Replacements in a nanobody against a Hypocreales CST complex subunit

The target is the telomere capping, CST complex subunit-domain-containing protein from Hypocreales, possibly a single domain of it.

Target sequence: MSRGPPPSKLCFLSQVPAQKTGVKVRFLGCVTSYDTQTATVHLGHVYPRGTNVLVAVDLHLVLETMKPGMTDVGEWVNVVGYVEDGRVQALMIWSTGPLDVGEYERAVEEAMALG

Starting nanobody, numbered sequentially rather than by an antibody scheme: DVQLVESGGGLVQAGGSLRLSCAASGFTFSSHAMYWGRQAPGKGREWVSGISGRGGYKAYASSVKGRFTISRDNAKNTLYLQMNNLKPEDTALYYCVKLENYILYAQSEPGLIEYWGQGTQVTVSS

Predicted complex (target, then binder):
């Protein structure tokens, strides 16, 4: 039996709402809005085509280390966090520099096919 | 080298309390968010509670809100979890986790970079 925190499950943002509470996820999303009163960002990623999913991500634990501009509408960010009550409690958030969204989508598809 | 050593677990009756400690070394403790996780025998691993580096923000899993309190003493490099009104479902191996600063890994395709201790067992009898 493995010990310590579990590895994150790499998935598309559109799959996050189907994850059970307590599952650790890793996903890419684009900021659509930010609520400063609750420190909650809403992320979207329309993939596969036809999905219309927004995921609420609680940023309270990462606020002290976030770079300026990460909550600007249109920013692409990676998130690792736990699913809790239909939301994600972020543990890490980052931008990895220039992003080819299509390459990302293909890589995740390939990882899921192998798994 | 990062070391995290948990202590304070034990056997307690339902309704009781325990205080867990996590002694940290090998990094600048006050600049890192920390969290507690737990694993029950034969079950998945759960997130319990997290705290920002300076201690200004605390978050709790819904199953422990109102019963558990996370805190830290940055002068002593120690993370705490006060657990009150314990229930049999709280029985688990509890471990502390150091969260990595995301800015250090922006160019290197960060994986899951977490450091954790060996854990301390909490057993709650009915």
């Amino acid at each position: 039996m493995s010990r310590g925190p579990p590895p994150s499950k790499l998935c598309f943002l559109s799959q996050v709402p189907a994850q059970k509470t307590g599952v650790k996820v890793r996903f890419l999303g684009c900021v659509t809005s930010y609520d400063t009163q609750t420190a909650t960002v809403h992320l979207g990623h329309v993939y596969p085509r036809g999905t219309n999913v927004l995921v609420a991500v609680d940023l309270h634990l990462v606020l002290e280390t976030m770079k300026p501009g990460m909550t600007d509408v249109g920013e692409w960010v990676n998130v690792v966090g736990y699913v809790e009550d239909g939301r994600v409690q972020a543990l890490m958030i980052w931008s990895t520099g220039p992003l080819d969204v299509g390459e990302y989508e293909r890589a995740v598809e390939e990882a899921m096919a192998l798994g | 080298d990062v070391q995290l050593v948990e202590s304070g677990g034990g056997l307690v009756q339902a309704g009781g309390s325990l205080r867990l400690s996590c002694a940290a070394s090998g990094f600048t403790f006050s600049s890192h968010a920390m969290y507690w996780g737990r694993q029950a025998p034969g079950k998945g691993r759960e997130w319990v509670s997290g705290i920002s580096g300076r201690g200004g923000y605390k978050a709790y899993a819904s199953s422990v809100k109102g019963r558990f309190t996370i805190s830290r003493d940055n002068a002593k490099n120690t993370l705490y979890l006060q657990m009150n009104n314990l229930k049999p479902e709280d029985t688990a191996l509890y471990y502390c986790v150091k969260l990595e600063n995301y800015i250090l890994y922006a160019q290197s395709e960060p994986g899951l970079i977490e450091y954790w201790g060996q854990g301390t067992q909490v057993t709650v009898s009915s």

Every structure and every effect on binding described here was computed, and none was measured.

1. Ile51→Leu + Leu112→Phe was predicted to weaken binding relative to the starting nanobody, which remained the parent (the best design so far). Ile51 in CDR2 had only grazed target Leu61, while Leu112 in CDR3 had rested against target Lys24. The variant could not be placed reliably, so the contacts did not show which replacement was harmful.

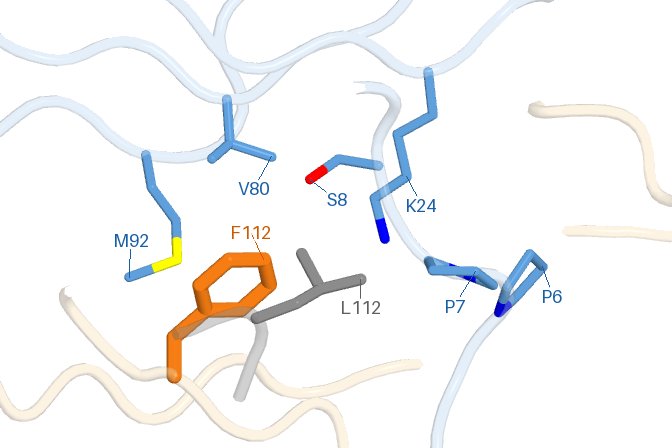
Leu112→Phe with target Lys24, Val80 and Met92, showing the old side chain in gray, the new one in orange and target residues in blue. Only one of the repeated predictions is pictured each time, with dashes for its possible hydrogen bonds; only those that persist from model to model count as bonds in the text.

2. With Gly50→Lys + Arg54→Gly + Tyr102→Gly, computed binding went down. The original residues had made marginal contact with target Leu61, Glu64 and Met92, respectively, and no dependable complex emerged without them. A long, charged lysine may have fitted poorly beside the target's leucine, or the new glycines may have loosened CDR2 and CDR3.

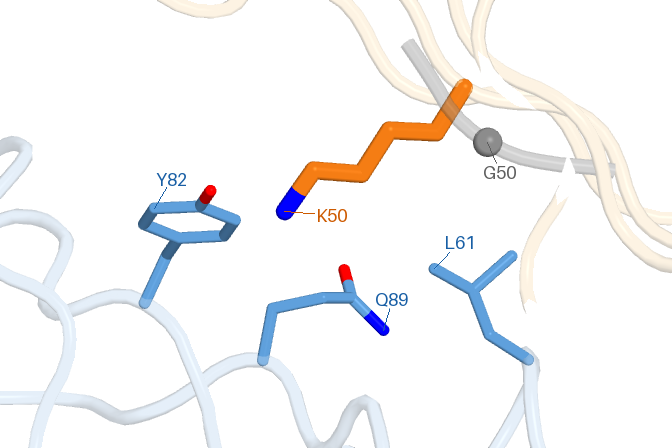
Gly50→Lys with target Leu61, Tyr82 and Gln89.

3. Tyr35→Lys + Ile51→Leu + Tyr57→Phe lowered computed binding and left the pose uncertain. In the parent, Tyr35 of CDR1 hydrogen-bonded to target Tyr82 and lay against both it and target Leu91, while Tyr57 of CDR2 met target His60. Trading the ring at 35 for a charge was a plausible cause, though it was not tested alone.

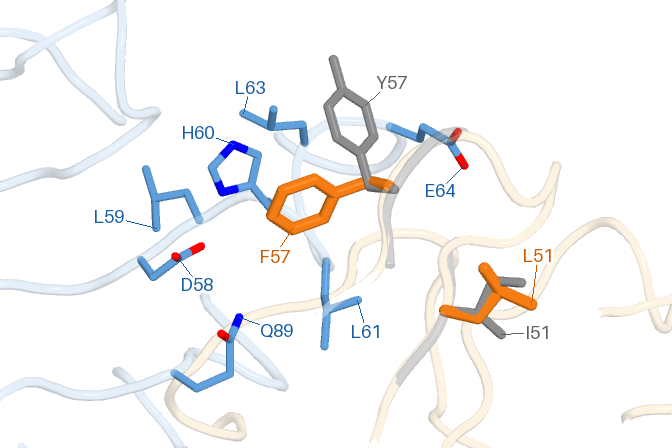
Tyr57→Phe and Ile51→Leu, laid onto the parent's pose, with target His60, Leu61, Leu63 and Glu64.

4. Leu99→Ala + Tyr102→Asp + Ile103→Val, all in CDR3, was predicted to weaken binding. Leu99 had leaned on target Leu91, Ile103 on target Lys67, and Tyr102 had brushed target Met92. No trustworthy pose remained, perhaps because the loop gave up hydrophobic surface and gained a charge near nonpolar target residues.

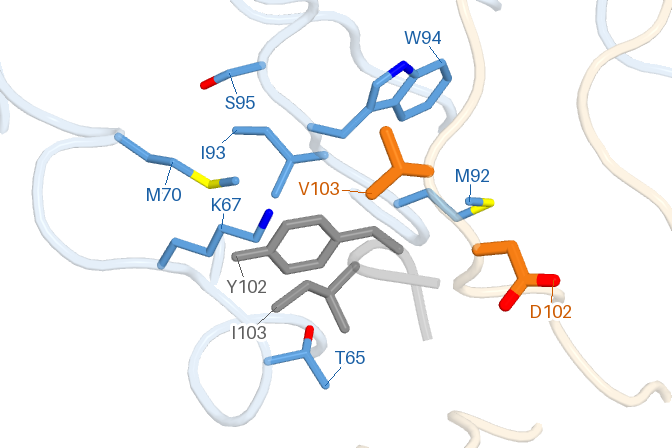
Tyr102→Asp and Ile103→Val with target Lys67, Met92 and Trp94.

5. Ala33→Ile + Gly53→Pro + Gly55→Ala was predicted to strengthen binding and became the parent. Ile33 in CDR1 settled against target Leu61, which alanine had hardly reached. In CDR2, Pro53 exchanged glycine's backbone hydrogen bond to target Glu64 for packing, and Ala55 just reached the same residue.

The pose shifted, bringing binder Ser52 and Tyr57 against target Glu64 and letting the binder's Gly56 backbone bond to it. Framework Arg45 lost its bond to target Gly4, and framework Tyr95 left target Gly4 and Pro5. The closer fit of CDR1 and CDR2 apparently outweighed those losses.

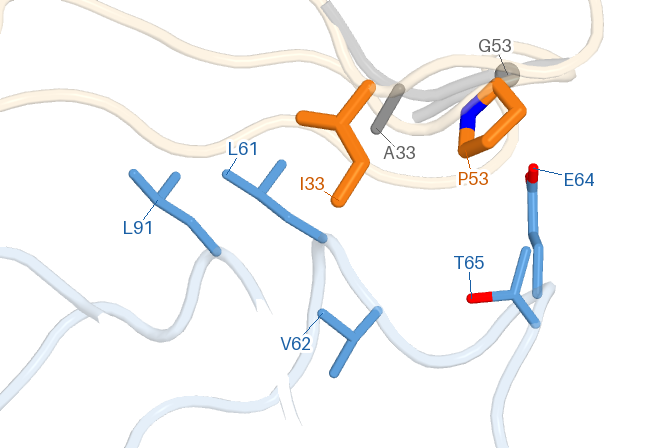
Ala33→Ile and Gly53→Pro with target Leu61, Glu64 and Leu91.

6. After Pro53→Gly + Arg54→Ile + Glu109→Pro, computed binding fell. Gly53 kept only faint contact with target Glu64, and Ile54 retained its backbone bond to that residue but lost arginine's side-chain bond and packing. Binder Gly56 and Tyr57 also let go of the glutamate, although Ala55 gained a backbone bond to it. Position 109 in CDR3 stayed at the fringe of target Arg26, so the looser CDR2 seemed the likelier cause.

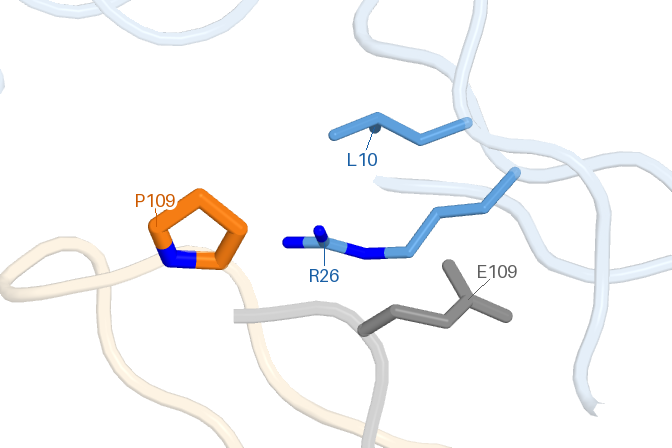
Glu109→Pro, with the parent laid onto the new pose, beside target Leu10 and Arg26.

7. Leu99→Tyr + Leu112→Val + Tyr115→Gln reduced computed binding. Tyr99 reached target Met92 as well as Leu91, but the pose moved. Val112 lost leucine's hold on target Lys24, Val80 and Met92, and Gln115 lost tyrosine's contact with target Met1. Valine may have been too short for that largely nonpolar patch.

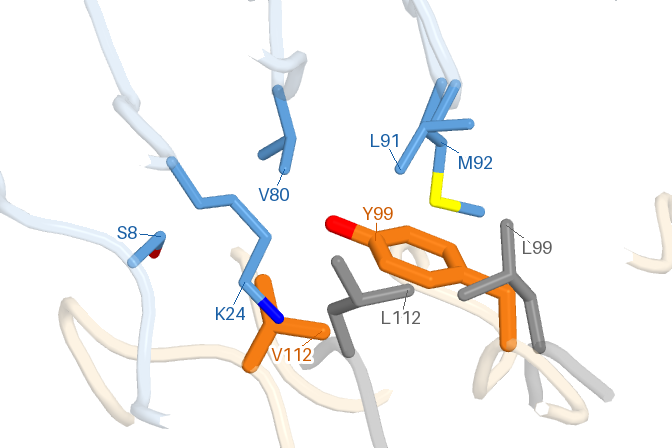
Leu99→Tyr and Leu112→Val with target Lys24, Val80, Leu91 and Met92.

8. Ser52→Trp + Tyr57→Ser was predicted to weaken binding greatly. Ser52 had nestled against target Leu61 and Glu64, hydrogen-bonding to the latter, while Tyr57 had covered target His60, Leu63 and Glu64. The variant had no convincing placement. Tryptophan probably crowded a tight site, and serine could hardly replace a ring's broad surface.

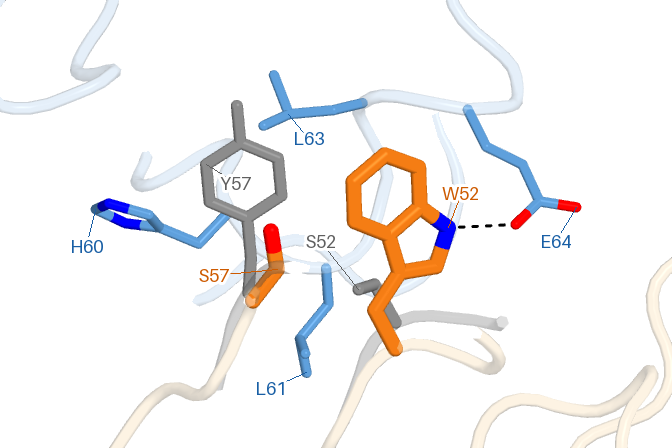
Ser52→Trp and Tyr57→Ser with target His60, Leu61, Leu63 and Glu64.

9. With Tyr57→Leu + Asn101→Thr, computed binding went down. Leu57 still met target His60 and Leu63 but no longer reached Glu64. Thr101 in CDR3 contacted target Met92 as asparagine had, which suggested that the shorter reach at 57 was the problem.

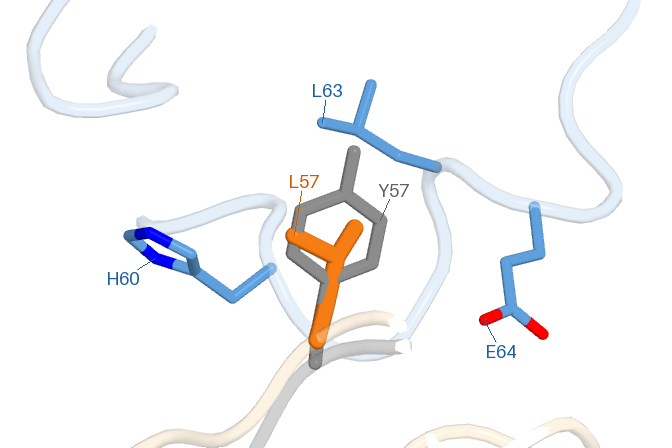
Tyr57→Leu with target His60, Leu63 and Glu64.

10. Ile33→Val + Arg54→Asp + Lys58→Thr was predicted to weaken binding. Val33 only skimmed target Leu61, Val62 and Leu91, and position 58 remained marginal. Asp54 kept a backbone bond to target Glu64 but set a negative charge beside it. The pose shifted, and binder Ser52 and Gly56 lost their bonds to that glutamate. Repulsion and thinner hydrophobic packing could both have contributed.

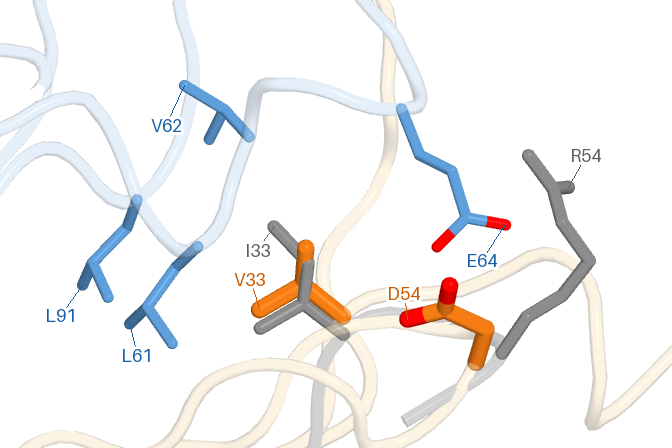
Ile33→Val and Arg54→Asp with target Leu61, Val62, Glu64 and Leu91.

11. Pro53→Trp + Glu109→Gln lowered computed binding. Trp53 made a backbone bond to target Glu64 and lay against target Thr65. Meanwhile, binder Ser52 stopped packing against the glutamate, and Gln109 lost a faint contact with target Arg26. These mixed changes did not clearly explain the result.

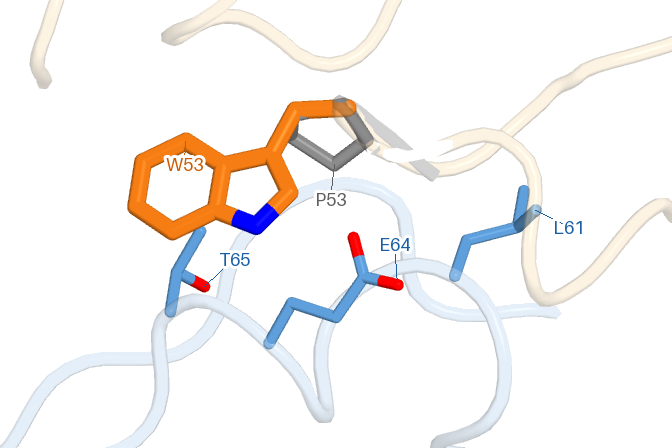
Pro53→Trp with target Leu61, Glu64 and Thr65.

12. With Leu99→Val + Pro110→Gly, computed binding went up sharply, and both replacements were carried forward. Val99 made less contact with target Leu91 than leucine had, but Gly110 formed a backbone hydrogen bond to target Arg26, where proline had made no lasting contact. Elsewhere in CDR3, Ile103 came against target Met92 and Ser108 bonded to the backbone of target Thr96. Removing proline's rigidity may have let the loop settle, although the smaller residue at 99 could also have helped.

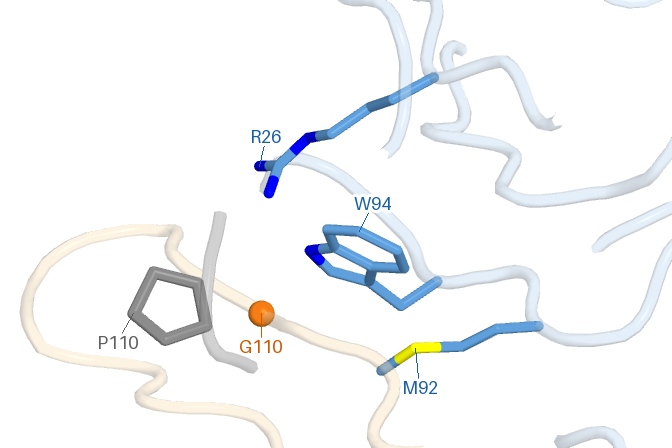
Pro110→Gly, with the parent laid onto the new pose, beside target Arg26, Met92 and Trp94.

13. Ala55→Gly + Glu109→Gly + Gly111→Leu left computed binding essentially unchanged, and the parent was kept. Positions 55 and 111 still only brushed target Glu64 and Met92, respectively. Gly109 gave up the salt bridge that the parent's glutamate made with target Arg26, so that bridge was either worth little or offset by the other replacements.

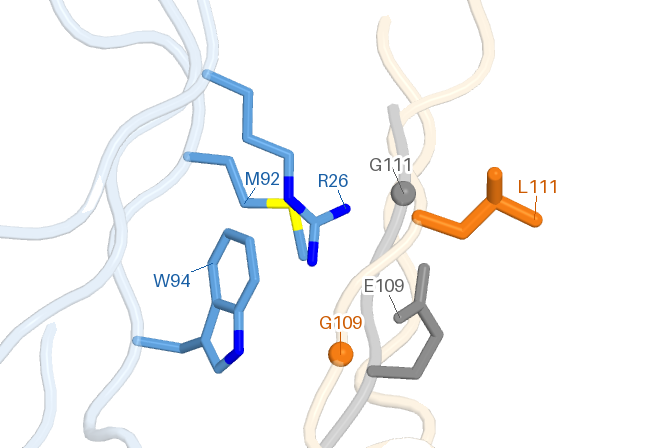
Glu109→Gly and Gly111→Leu with target Arg26, Met92 and Trp94.

14. Ala59→Asn + Val99→Pro + Gly111→Met was predicted to weaken binding severely. Asn59 in CDR2 traded alanine's nonpolar contact with target Leu61 for hydrogen bonds to target Asp58 and Gln89. Pro99 lost touch with target Leu91, Met111 stayed peripheral, and binder Ser108 lost its bond to target Thr96. Proline may have distorted the base of CDR3, and the new polar bonds may not have repaid the lost packing.

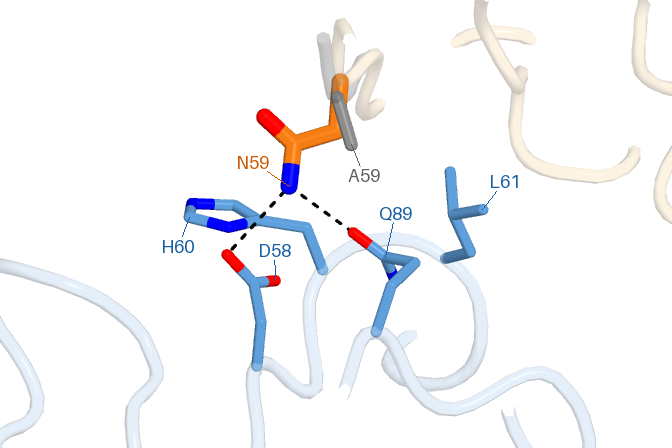
Ala59→Asn with target Asp58, His60, Leu61 and Gln89.

15. After Arg54→Lys + Ser108→Thr, computed binding was about level, so the parent stayed. Lys54 preserved the positive charge, backbone bond and packing at target Glu64, though not arginine's side-chain bond. Thr108 lost the bond to target Thr96 and merely grazed target Arg26. Neither missing bond appeared essential.

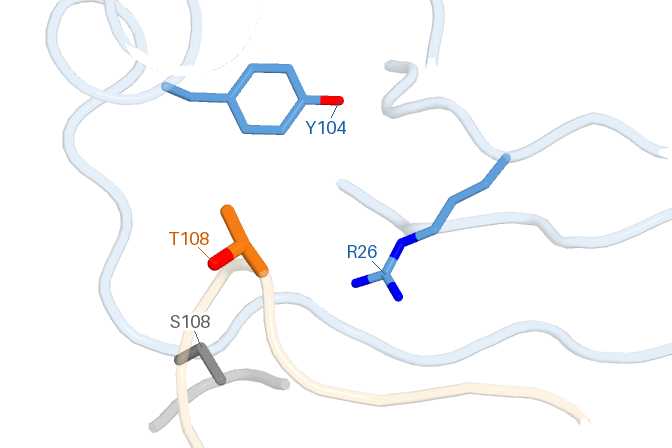
Ser108→Thr, with the parent laid onto the new pose, beside target Arg26 and Tyr104.

16. Ser52→Tyr + Ala55→Trp + Ser108→Gln sent computed binding steeply down, leaving no reliable pose. The small Ser52 and Ala55 had both sat by target Glu64, and Ser108 had bonded to target Thr96. As in round 8, an aromatic residue at 52 may have overfilled the site, though other replacements accompanied it both times.

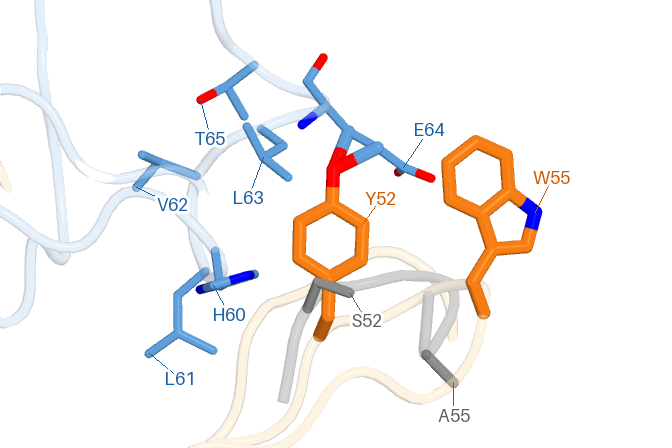
Ser52→Tyr and Ala55→Trp with target Leu61, Glu64 and Thr65.

17. Asn101→Gln + Gln107→Gly + Gly111→Tyr was predicted to strengthen binding and was kept. The longer Gln101 stayed against target Met92 and added a hydrogen bond to the backbone of target Leu91. Gly107 bonded through its backbone to target Trp94, where glutamine had made no stable contact, while Tyr111 only skimmed target Arg26 and Met92. Framework Trp116 gained contact with target Pro6, and binder Ser108 lost its bond to target Thr96. The new CDR3 bonds offered a plausible explanation, but no replacement was isolated.

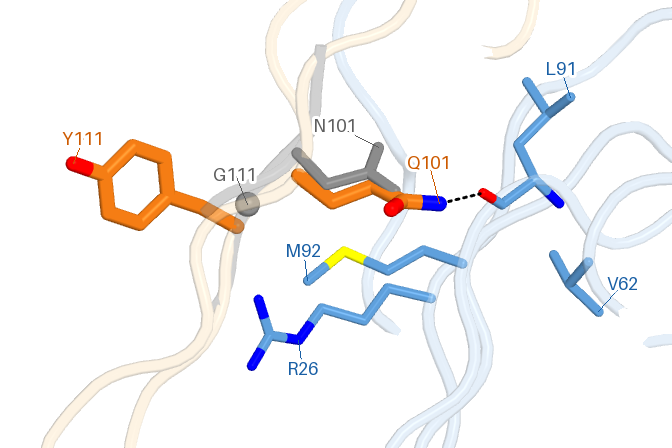
Asn101→Gln and Gly111→Tyr with target Arg26, Leu91 and Met92.

The best design was that of round 17, which also carried the replacements from rounds 5 and 12. Its interface was modelled with confidence, and its predicted binding was far stronger than the starting nanobody's.

Final sequence: DVQLVESGGGLVQAGGSLRLSCAASGFTFSSHIMYWGRQAPGKGREWVSGISPRAGYKAYASSVKGRFTISRDNAKNTLYLQMNNLKPEDTALYYCVKVEQYILYAGSEGYLIEYWGQGTQVTVSS

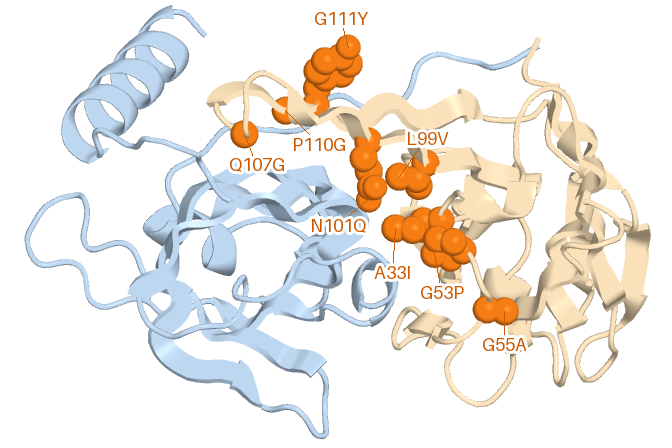
The whole final complex, with the target in pale blue, the binder in pale orange and side chains that differ from the start as orange spheres.

Since every round combined replacements, the preferences at single positions are inferences. The predictions favored nonpolar cover for target Leu61, Val80, Leu91, Met92 and Trp94, supplied by binder Ile33, Ala59, Ile103 and Leu112. The binder's aromatic Tyr35 and Trp47 lay against target Tyr82, and its Trp116 against target Pro5 and Pro6. Polar anchors persisted from binder Ser62 to target Glu84 and from binder Glu114 to target Lys24.

Around target Glu64, the predictions favored a CDR2 with a small hydrogen-bonding serine at 52, arginine or lysine at 54, a backbone bond from Gly56 and tyrosine at 57. In CDR3 they favored valine at 99, glutamine at 101, and glycines at 107 and 110 whose backbones could reach target Trp94 and Arg26. They disfavored variants with bulky rings at 52, a negative charge at 54, lysine at 35 or 50, proline at 99, or smaller side chains in place of Ile33, Tyr57 and Leu112.